# Editing a minibinder against FmdE

A phenylalanine on a helix marks this site on FmdE, a molybdenum formylmethanofuran dehydrogenase operon protein from Intestinibacter. With a nearby leucine, it forms a hydrophobic patch edged by acidic residues.

Target sequence, possibly a single domain: MKFDKELWEKVTEFHGHKCPGIAMGFKMCEAVVLEMDVNTLEDEVICISENKTCPVDAVRFIFGCTEDNQKLEIRPSDNLAFSFFNKVNGEKLKVQLRELNKDKKMDKNECMNYILNANPFDLVVFSEPVFGF

Starting minibinder, 92 residues: MEEARRRGRPLSPEEVEEAKEKLREEGGRRLEEILRQLPGAREAVRRIMREAMAEVEEARDGFTESDFRYFAALLRQRLRRRHRELVERALQ

Predicted complex (target, then binder):
Amino acid sequence: MKFDKELWEKVTEFHGHKCPGIAMGFKMCEAVVLEMDVNTLEDEVICISENKTCPVDAVRFIFGCTEDNQKLEIRPSDNLAFSFFNKVNGEKLKVQLRELNKDKKMDKNECMNYILNANPFDLVVFSEPVFGF
Amino acid sequence: MEEARRRGRPLSPEEVEEAKEKLREEGGRRLEEILRQLPGAREAVRRIMREAMAEVEEARDGFTESDFRYFAALLRQRLRRRHRELVERALQ
């Protein structure tokens, strides 16, 4: 899956609008697909999200993980983090968004564009999930 | 908007050469994995490695640790995709 303008437009159409939150989720998903051995269209993937707001819609659209299909569980914390398990190959990965060192002067569009144009590995930290799958 | 805040410092020339060697080692391990399953795939994998090393050389000015991680991730993704394609063709 390519994380290009076309995918961004589809993700935001699914979400309903463009905002920094969905851009954060989009970039976090890009980082996971780069780091983890996963085919988002064919593999069976499970996600536990510590966030329940806009970023999670990127996971729903890109990985097909939803509460309804039992592939997404929300376990809220103070962190914007997703933990993934690929049942096809057994790979696990937690991705967490860094505290963004943003200028408080940035408006929403500037913030969103900063996030979208960033190297995804500058935006996130990876770790081992602390829960069992 | 300034990107420098999140990229970290540029790698020294020595650090770039170390990063390139790590890419060659990882590519070599993945080549061996692919060749165990598909012995005829050697040239296809070597082409991907050659292209990846050329991309690193083009980007080396100002190259950061995050840039290395990004190129390393792209290499892994390209090798995995090519491996799946070759397996699929072998099943036809």

The binder meets the site with helix 4. Its Tyr70 and Ala73 cover that pair, target Phe121 and Leu34, while its Arg76, Arg80 and Arg84 form salt bridges along the edge. Every structure and outcome here is computed, and none is measured. Each step edits the reference, meaning the best design so far.

## 1. Arg7Met

Binder Arg7, in helix 1, only grazes target Asp122. Replacing it with methionine is expected to hurt, and the edit is dropped. The variant has no reliable placement on the target, perhaps because even a loose charge attraction helps orient the binder.

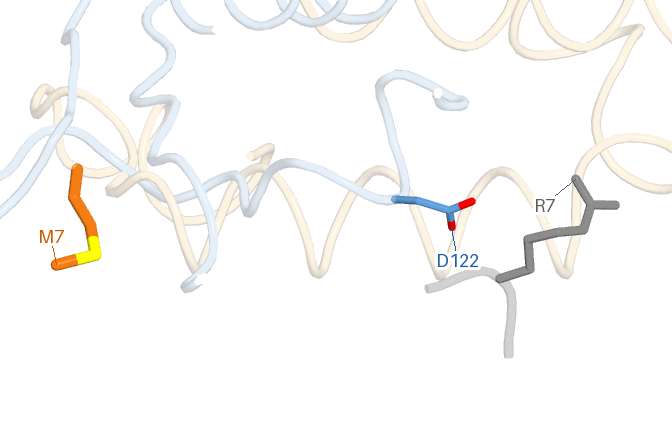
Arg7Met near target Asp122, with the variant laid onto the reference pose; the old side chain is gray, the new one orange and target residues blue. Dashes in these pictures mark polar contacts in a single prediction; a bond that most other predictions lack is treated as absent in the text.

## 2. Arg81Phe

Phenylalanine replaces binder Arg81, a helix 4 residue without a steady target partner. The modelled interface holds about level, so the reference stays. The ring finds no lasting partner either, although binder Ser66 and Tyr70 both gain contact with target Asn119.

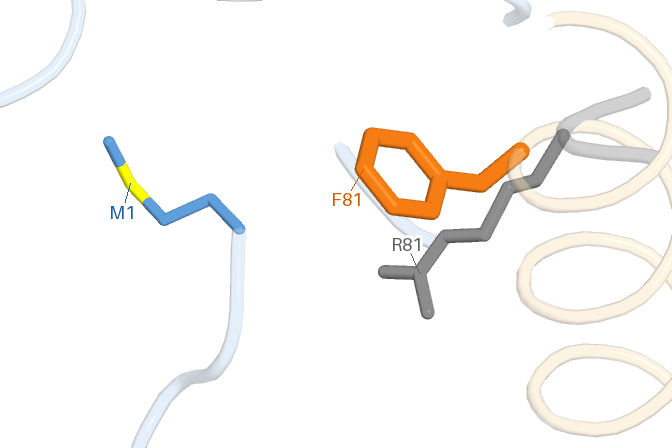
Arg81Phe, shown with target Met1.

## 3. Tyr70Glu

Binder Tyr70, which rests against target Leu34 and Phe121, becomes glutamate. The modelled interface deteriorates, and tyrosine stays. No dependable pose emerges, probably because a carboxylate is costly to bury against hydrophobic side chains.

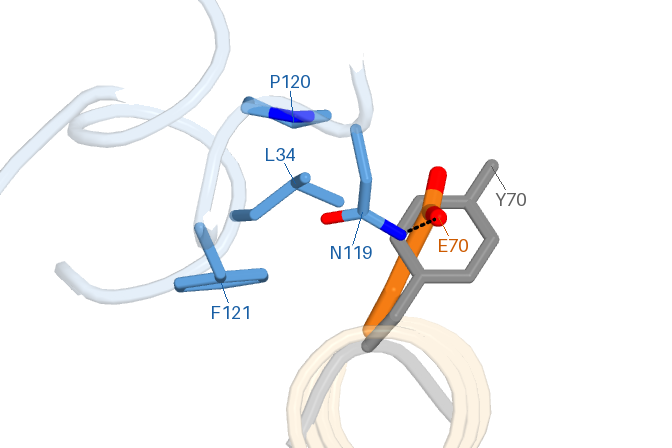
Tyr70Glu among target Leu34, Asn119, Pro120 and Phe121.

## 4. Tyr70Gly

Glycine removes the same binder ring from target Leu34 and Phe121. This is expected to hurt and is not kept. The binder's placement becomes uncertain: glycine likely leaves the patch uncovered and may also loosen helix 4.

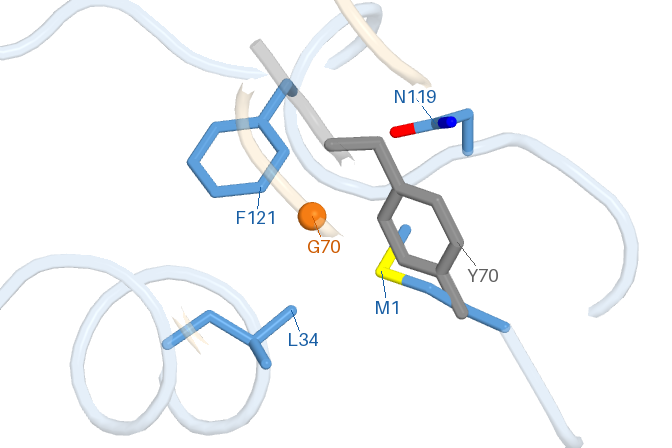
Tyr70Gly with target Met1, Leu34, Asn119 and Phe121.

## 5. Ser66Lys

Binder Ser66, in helix 4, hydrogen-bonds to target Asp122. With lysine there, the modelled interface deteriorates, so serine remains. The variant cannot be placed with confidence. Lysine complements the aspartate's charge, but may be too long for a space that suits a small hydroxyl.

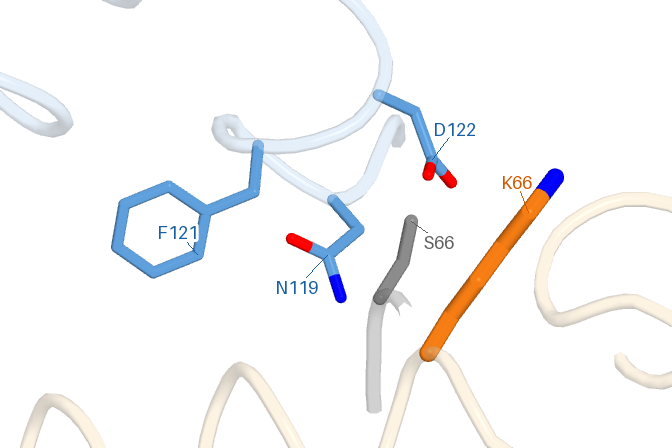
Ser66Lys beside target Asn119, Phe121 and Asp122.

## 6. Arg84Trp

Farther along helix 4, binder Arg84 forms a salt bridge with target Asp37. Tryptophan in its place is expected to hurt and is set aside. The pose is unresolved, plausibly because a bulky neutral ring cannot replace the charge pair.

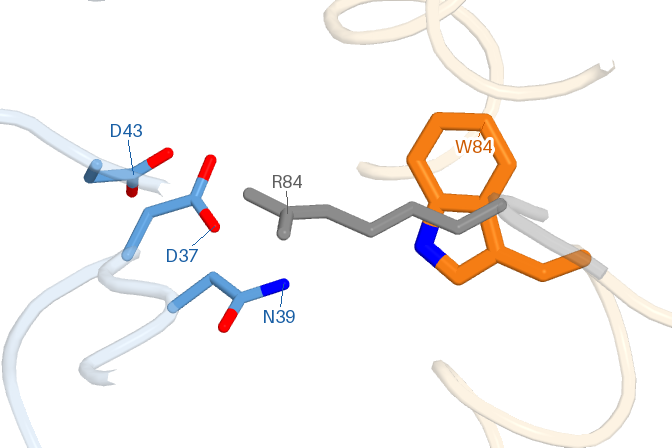
Arg84Trp with target Asp37, Asn39 and Asp43.

## 7. Met1Lys

The binder's own Met1, in a loop with no steady target contact, becomes lysine. Little change is expected, and the reference stands. The lysine also stays unengaged. Elsewhere, binder Arg7 pairs with target Asp122 and binder Tyr70 meets target Asn119, without evident benefit.

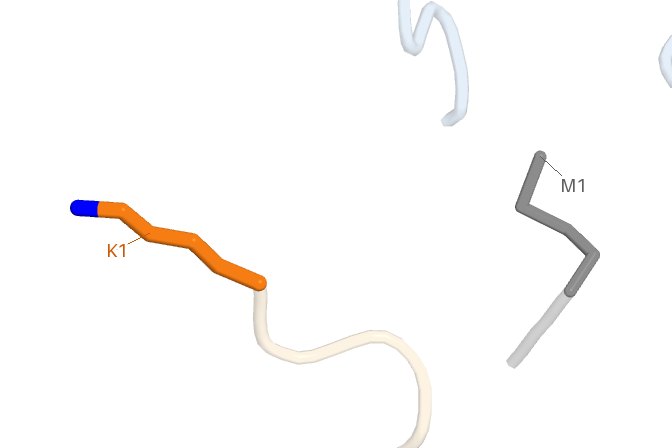
Met1Lys, with the old binder laid onto the new pose and no target residue near enough to draw.

## 8. Asp67Asn

Binder Asp67, in helix 4, brushes target Asn119. Swapping it for asparagine greatly improves the modelled interface, and the variant becomes the reference. Binder Asn67 and Tyr70 now lie against target Met1, and binder Ser66 hydrogen-bonds to target Asn119, while the bridge from binder Arg84 to target Asp37 is lost. Shedding a negative charge while keeping the side chain's size may suit this acid-rimmed site.

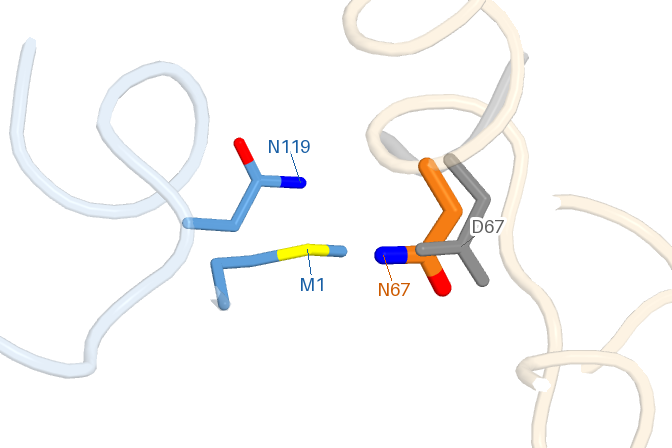
Asp67Asn beside target Met1 and Asn119.

## 9. Gln77Tyr

Tyrosine replaces binder Gln77, which skims target Val33 and Leu34 from helix 4. The edit is expected to help greatly and joins Asn67 in the reference. The ring settles against target Phe3, Val33 and Leu34, probably covering hydrophobic surface that glutamine leaves open.

The pose also shifts. Binder Arg7 forms a salt bridge with target Asp122, and binder Tyr70 trades target Met1 for Lys2. Binder Arg69 and Arg80 lose their packing against target Phe126 and Asp37, respectively.

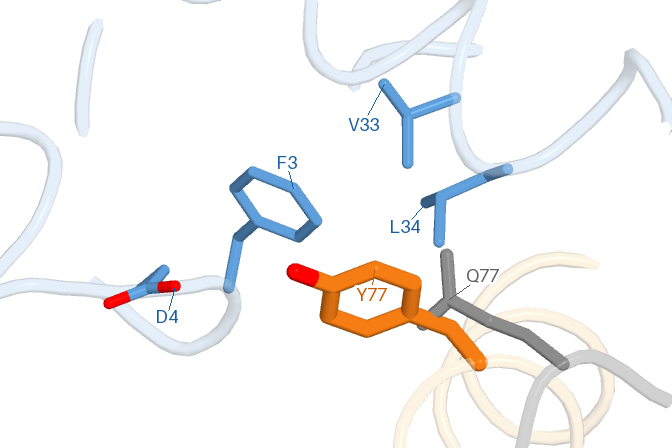
Gln77Tyr with target Phe3, Asp4, Val33 and Leu34.

## 10. Leu74Glu

Binder Leu74, in helix 4, nestles against target Lys2, Phe3 and Leu34. With glutamate there, the modelled interface deteriorates sharply, and leucine is retained. No trustworthy pose remains. The cost of burying a charge likely outweighs any attraction to the target lysine.

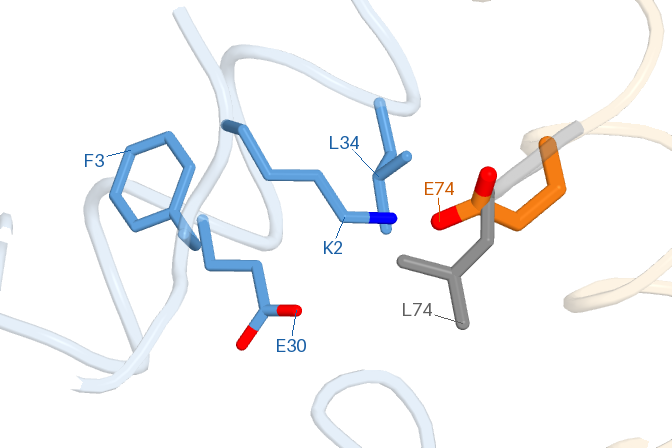
Leu74Glu among target Lys2, Phe3, Glu30 and Leu34.

## 11. Tyr70Phe

Binder Tyr70 now contacts target Lys2, Leu34, Asn119, Pro120 and Phe121, and hydrogen-bonds to target Glu30. Phenylalanine is expected to hurt badly and is rejected. In a shifted pose, the ring keeps its other partners but loses Glu30 and Lys2. Binder Leu74 also leaves target Lys2, and binder Arg7 approaches the like-charged target Arg98, though binder Arg80 pairs with target Asp37. Since only the hydroxyl is removed, its hydrogen bond probably helps set the pose.

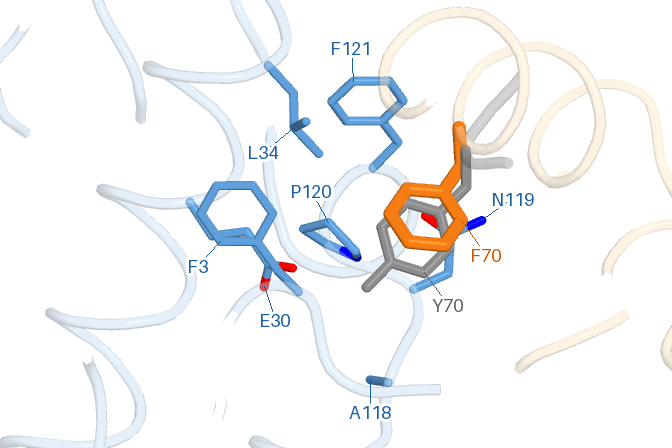
Tyr70Phe with target residues including Glu30, Leu34, Asn119 and Phe121.

## 12. Lys22Arg

Binder Lys22, in helix 2, has no stable contact with the target. Arginine leaves the modelled interface essentially unchanged and is not adopted. It keeps the charge and is equally unengaged, which likely explains the result.

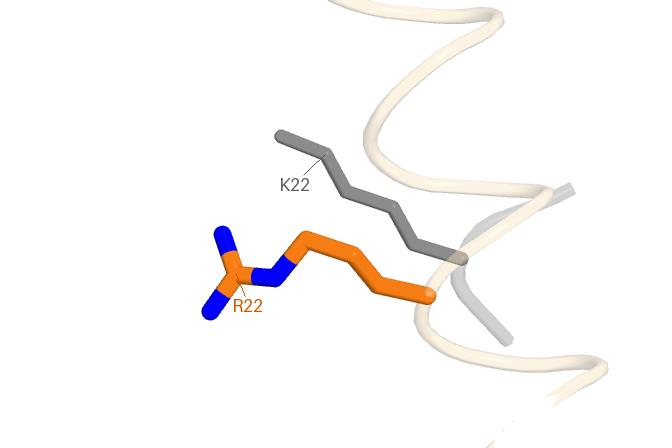
Lys22Arg, with no target residue within drawing distance.

## 13. Arg80Ile

Isoleucine replaces binder Arg80, now in only glancing contact with target Val33. The edit is expected neither to help nor to hurt, so arginine stays. Isoleucine just reaches target Asp37, suggesting that this position is peripheral in the current pose.

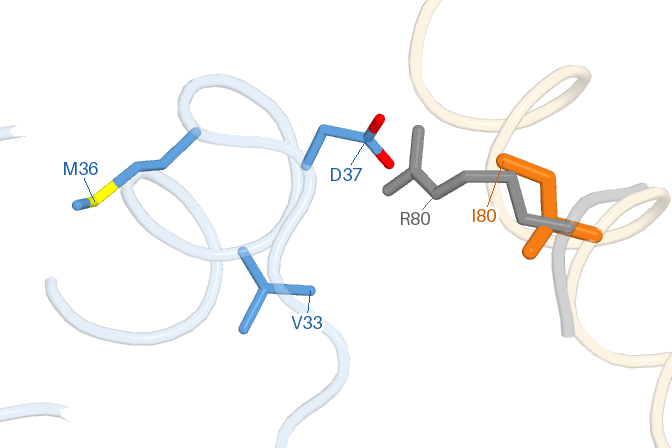
Arg80Ile near target Val33, Met36 and Asp37.

## 14. Arg78Asn

From helix 4, binder Arg78 hydrogen-bonds to the backbone of target Lys2. The modelled interface deteriorates with asparagine, and the edit is discarded. The new side chain makes no steady contact, presumably because it is too short to span the gap.

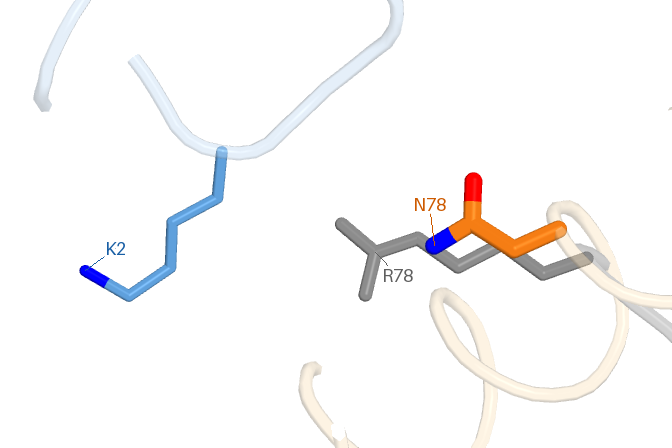
Arg78Asn, shown with target Lys2.

## 15. Tyr70Glu

Glutamate again replaces binder Tyr70, this time where the ring covers the patch around target Leu34 and Phe121 and bonds to target Glu30. The edit is expected to hurt severely, and the reference holds. The variant has no well-defined placement. Glutamate gives up the aromatic surface and may also repel Glu30.

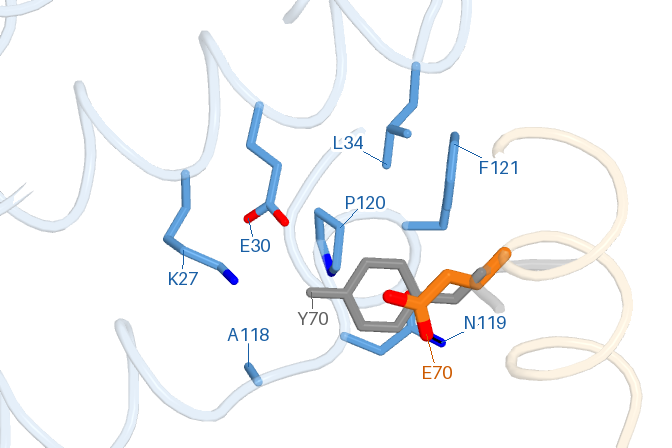
Tyr70Glu with target residues including Lys27, Glu30, Leu34 and Phe121.

## 16. Ala73Glu

Binder Ala73, seated against target Leu34 and Phe121, becomes glutamate. The modelled interface deteriorates, so alanine is kept. Both partners remain, so the contacts alone do not explain the decline. A larger, charged group may sit poorly on this nonpolar surface.

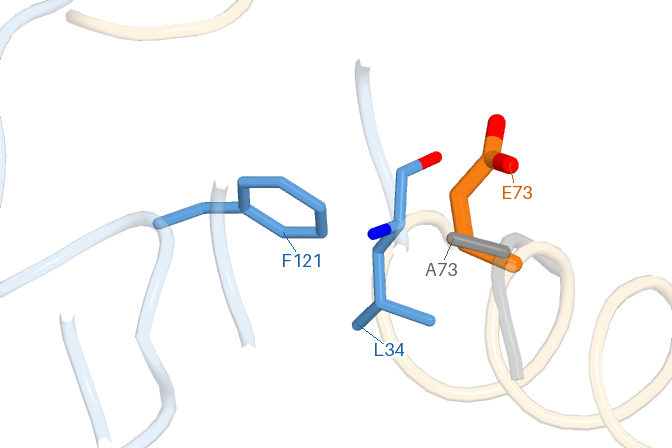
Ala73Glu beside target Leu34 and Phe121.

## 17. Arg69Lys

Binder Arg69, in helix 4, forms a salt bridge with target Glu35 and leans on target Phe121. Lysine is expected to make little difference and is not carried forward. It preserves both interactions, while binder Arg6 comes to touch target Arg98. A long, positively charged side chain appears sufficient.

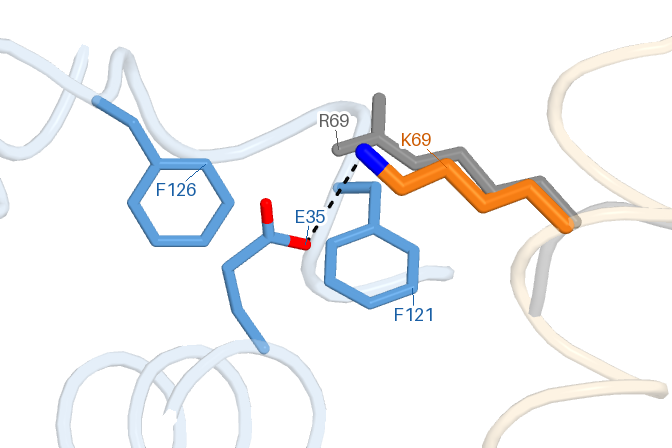
Arg69Lys with target Glu35, Phe121 and Phe126.

## 18. Tyr70Leu

Leucine takes the place of binder Tyr70, the ring linking the hydrophobic patch to target Glu30. The modelled interface deteriorates steeply, and tyrosine stays. Leucine retains only target Asn119 and Phe121. As the pose moves, binder Phe71 and Leu74 lose packing near the target's N terminus, and new contacts from binder Arg69, Tyr77 and Arg80 do not compensate. Hydrophobicity seems inadequate without tyrosine's reach and hydroxyl.

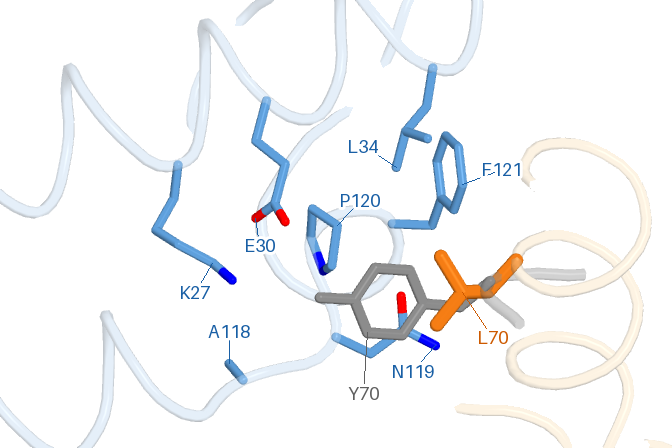
Tyr70Leu with target residues including Glu30, Leu34, Asn119 and Phe121.

## 19. Asn67Gln

Binder Asn67, now lightly touching target Asn119, is lengthened to glutamine. This is expected to hurt greatly, so asparagine remains. The light contact persists, but the binder shifts: its Tyr70 leaves target Lys2 and Phe121, and its Arg7 loses the bridge to target Asp122, although its Tyr77 and Arg80 gain hydrogen bonds to the target backbone. The local contact does not explain the loss, but the pose may depend on a side chain that is short as well as neutral.

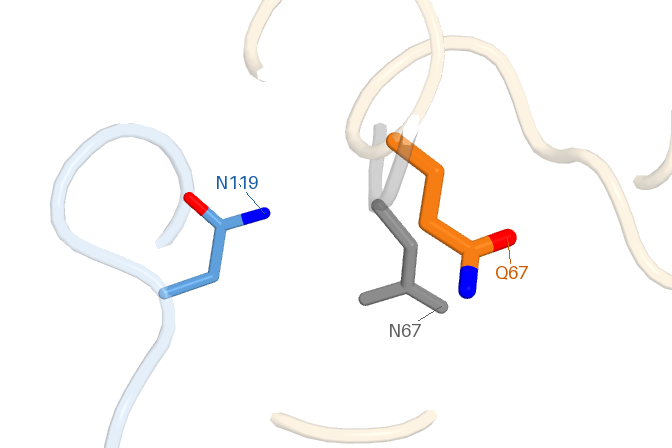
Asn67Gln beside target Asn119.

## The resulting design

The best design, from step 9, carries Asp67Asn and Gln77Tyr. Its interface is confidently predicted and is modelled as far better than the starting one.

Final sequence: MEEARRRGRPLSPEEVEEAKEKLREEGGRRLEEILRQLPGAREAVRRIMREAMAEVEEARDGFTESNFRYFAALLRYRLRRRHRELVERALQ

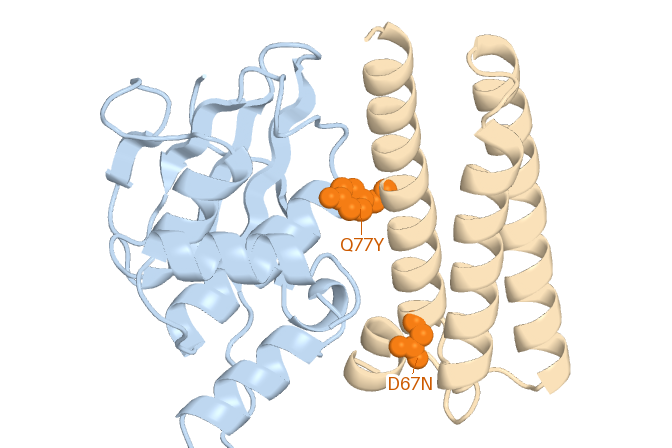
The final complex, with the target pale blue, the binder pale orange and the side chains that differ from the start as orange spheres.

## What this target wants

The predictions favor a helix whose uncharged face covers target Phe3, Val33, Leu34 and Phe121. On the binder, that means tyrosine at 70, with its hydroxyl reaching target Glu30, alongside alanine at 73, leucine at 74 and another tyrosine at 77.

Around this core, they favor small, neutral polar residues, binder Ser66 and Asn67, near target Asn119 and Asp122. Long basic side chains suit the rim: binder Arg7 for target Asp122, arginine or lysine at 69 for target Glu35, and binder Arg78 for the backbone of target Lys2.

They disfavor acidic residues at binder positions 67, 70, 73 and 74, longer side chains at 66 and 67, and every replacement tried for Tyr70, even phenylalanine.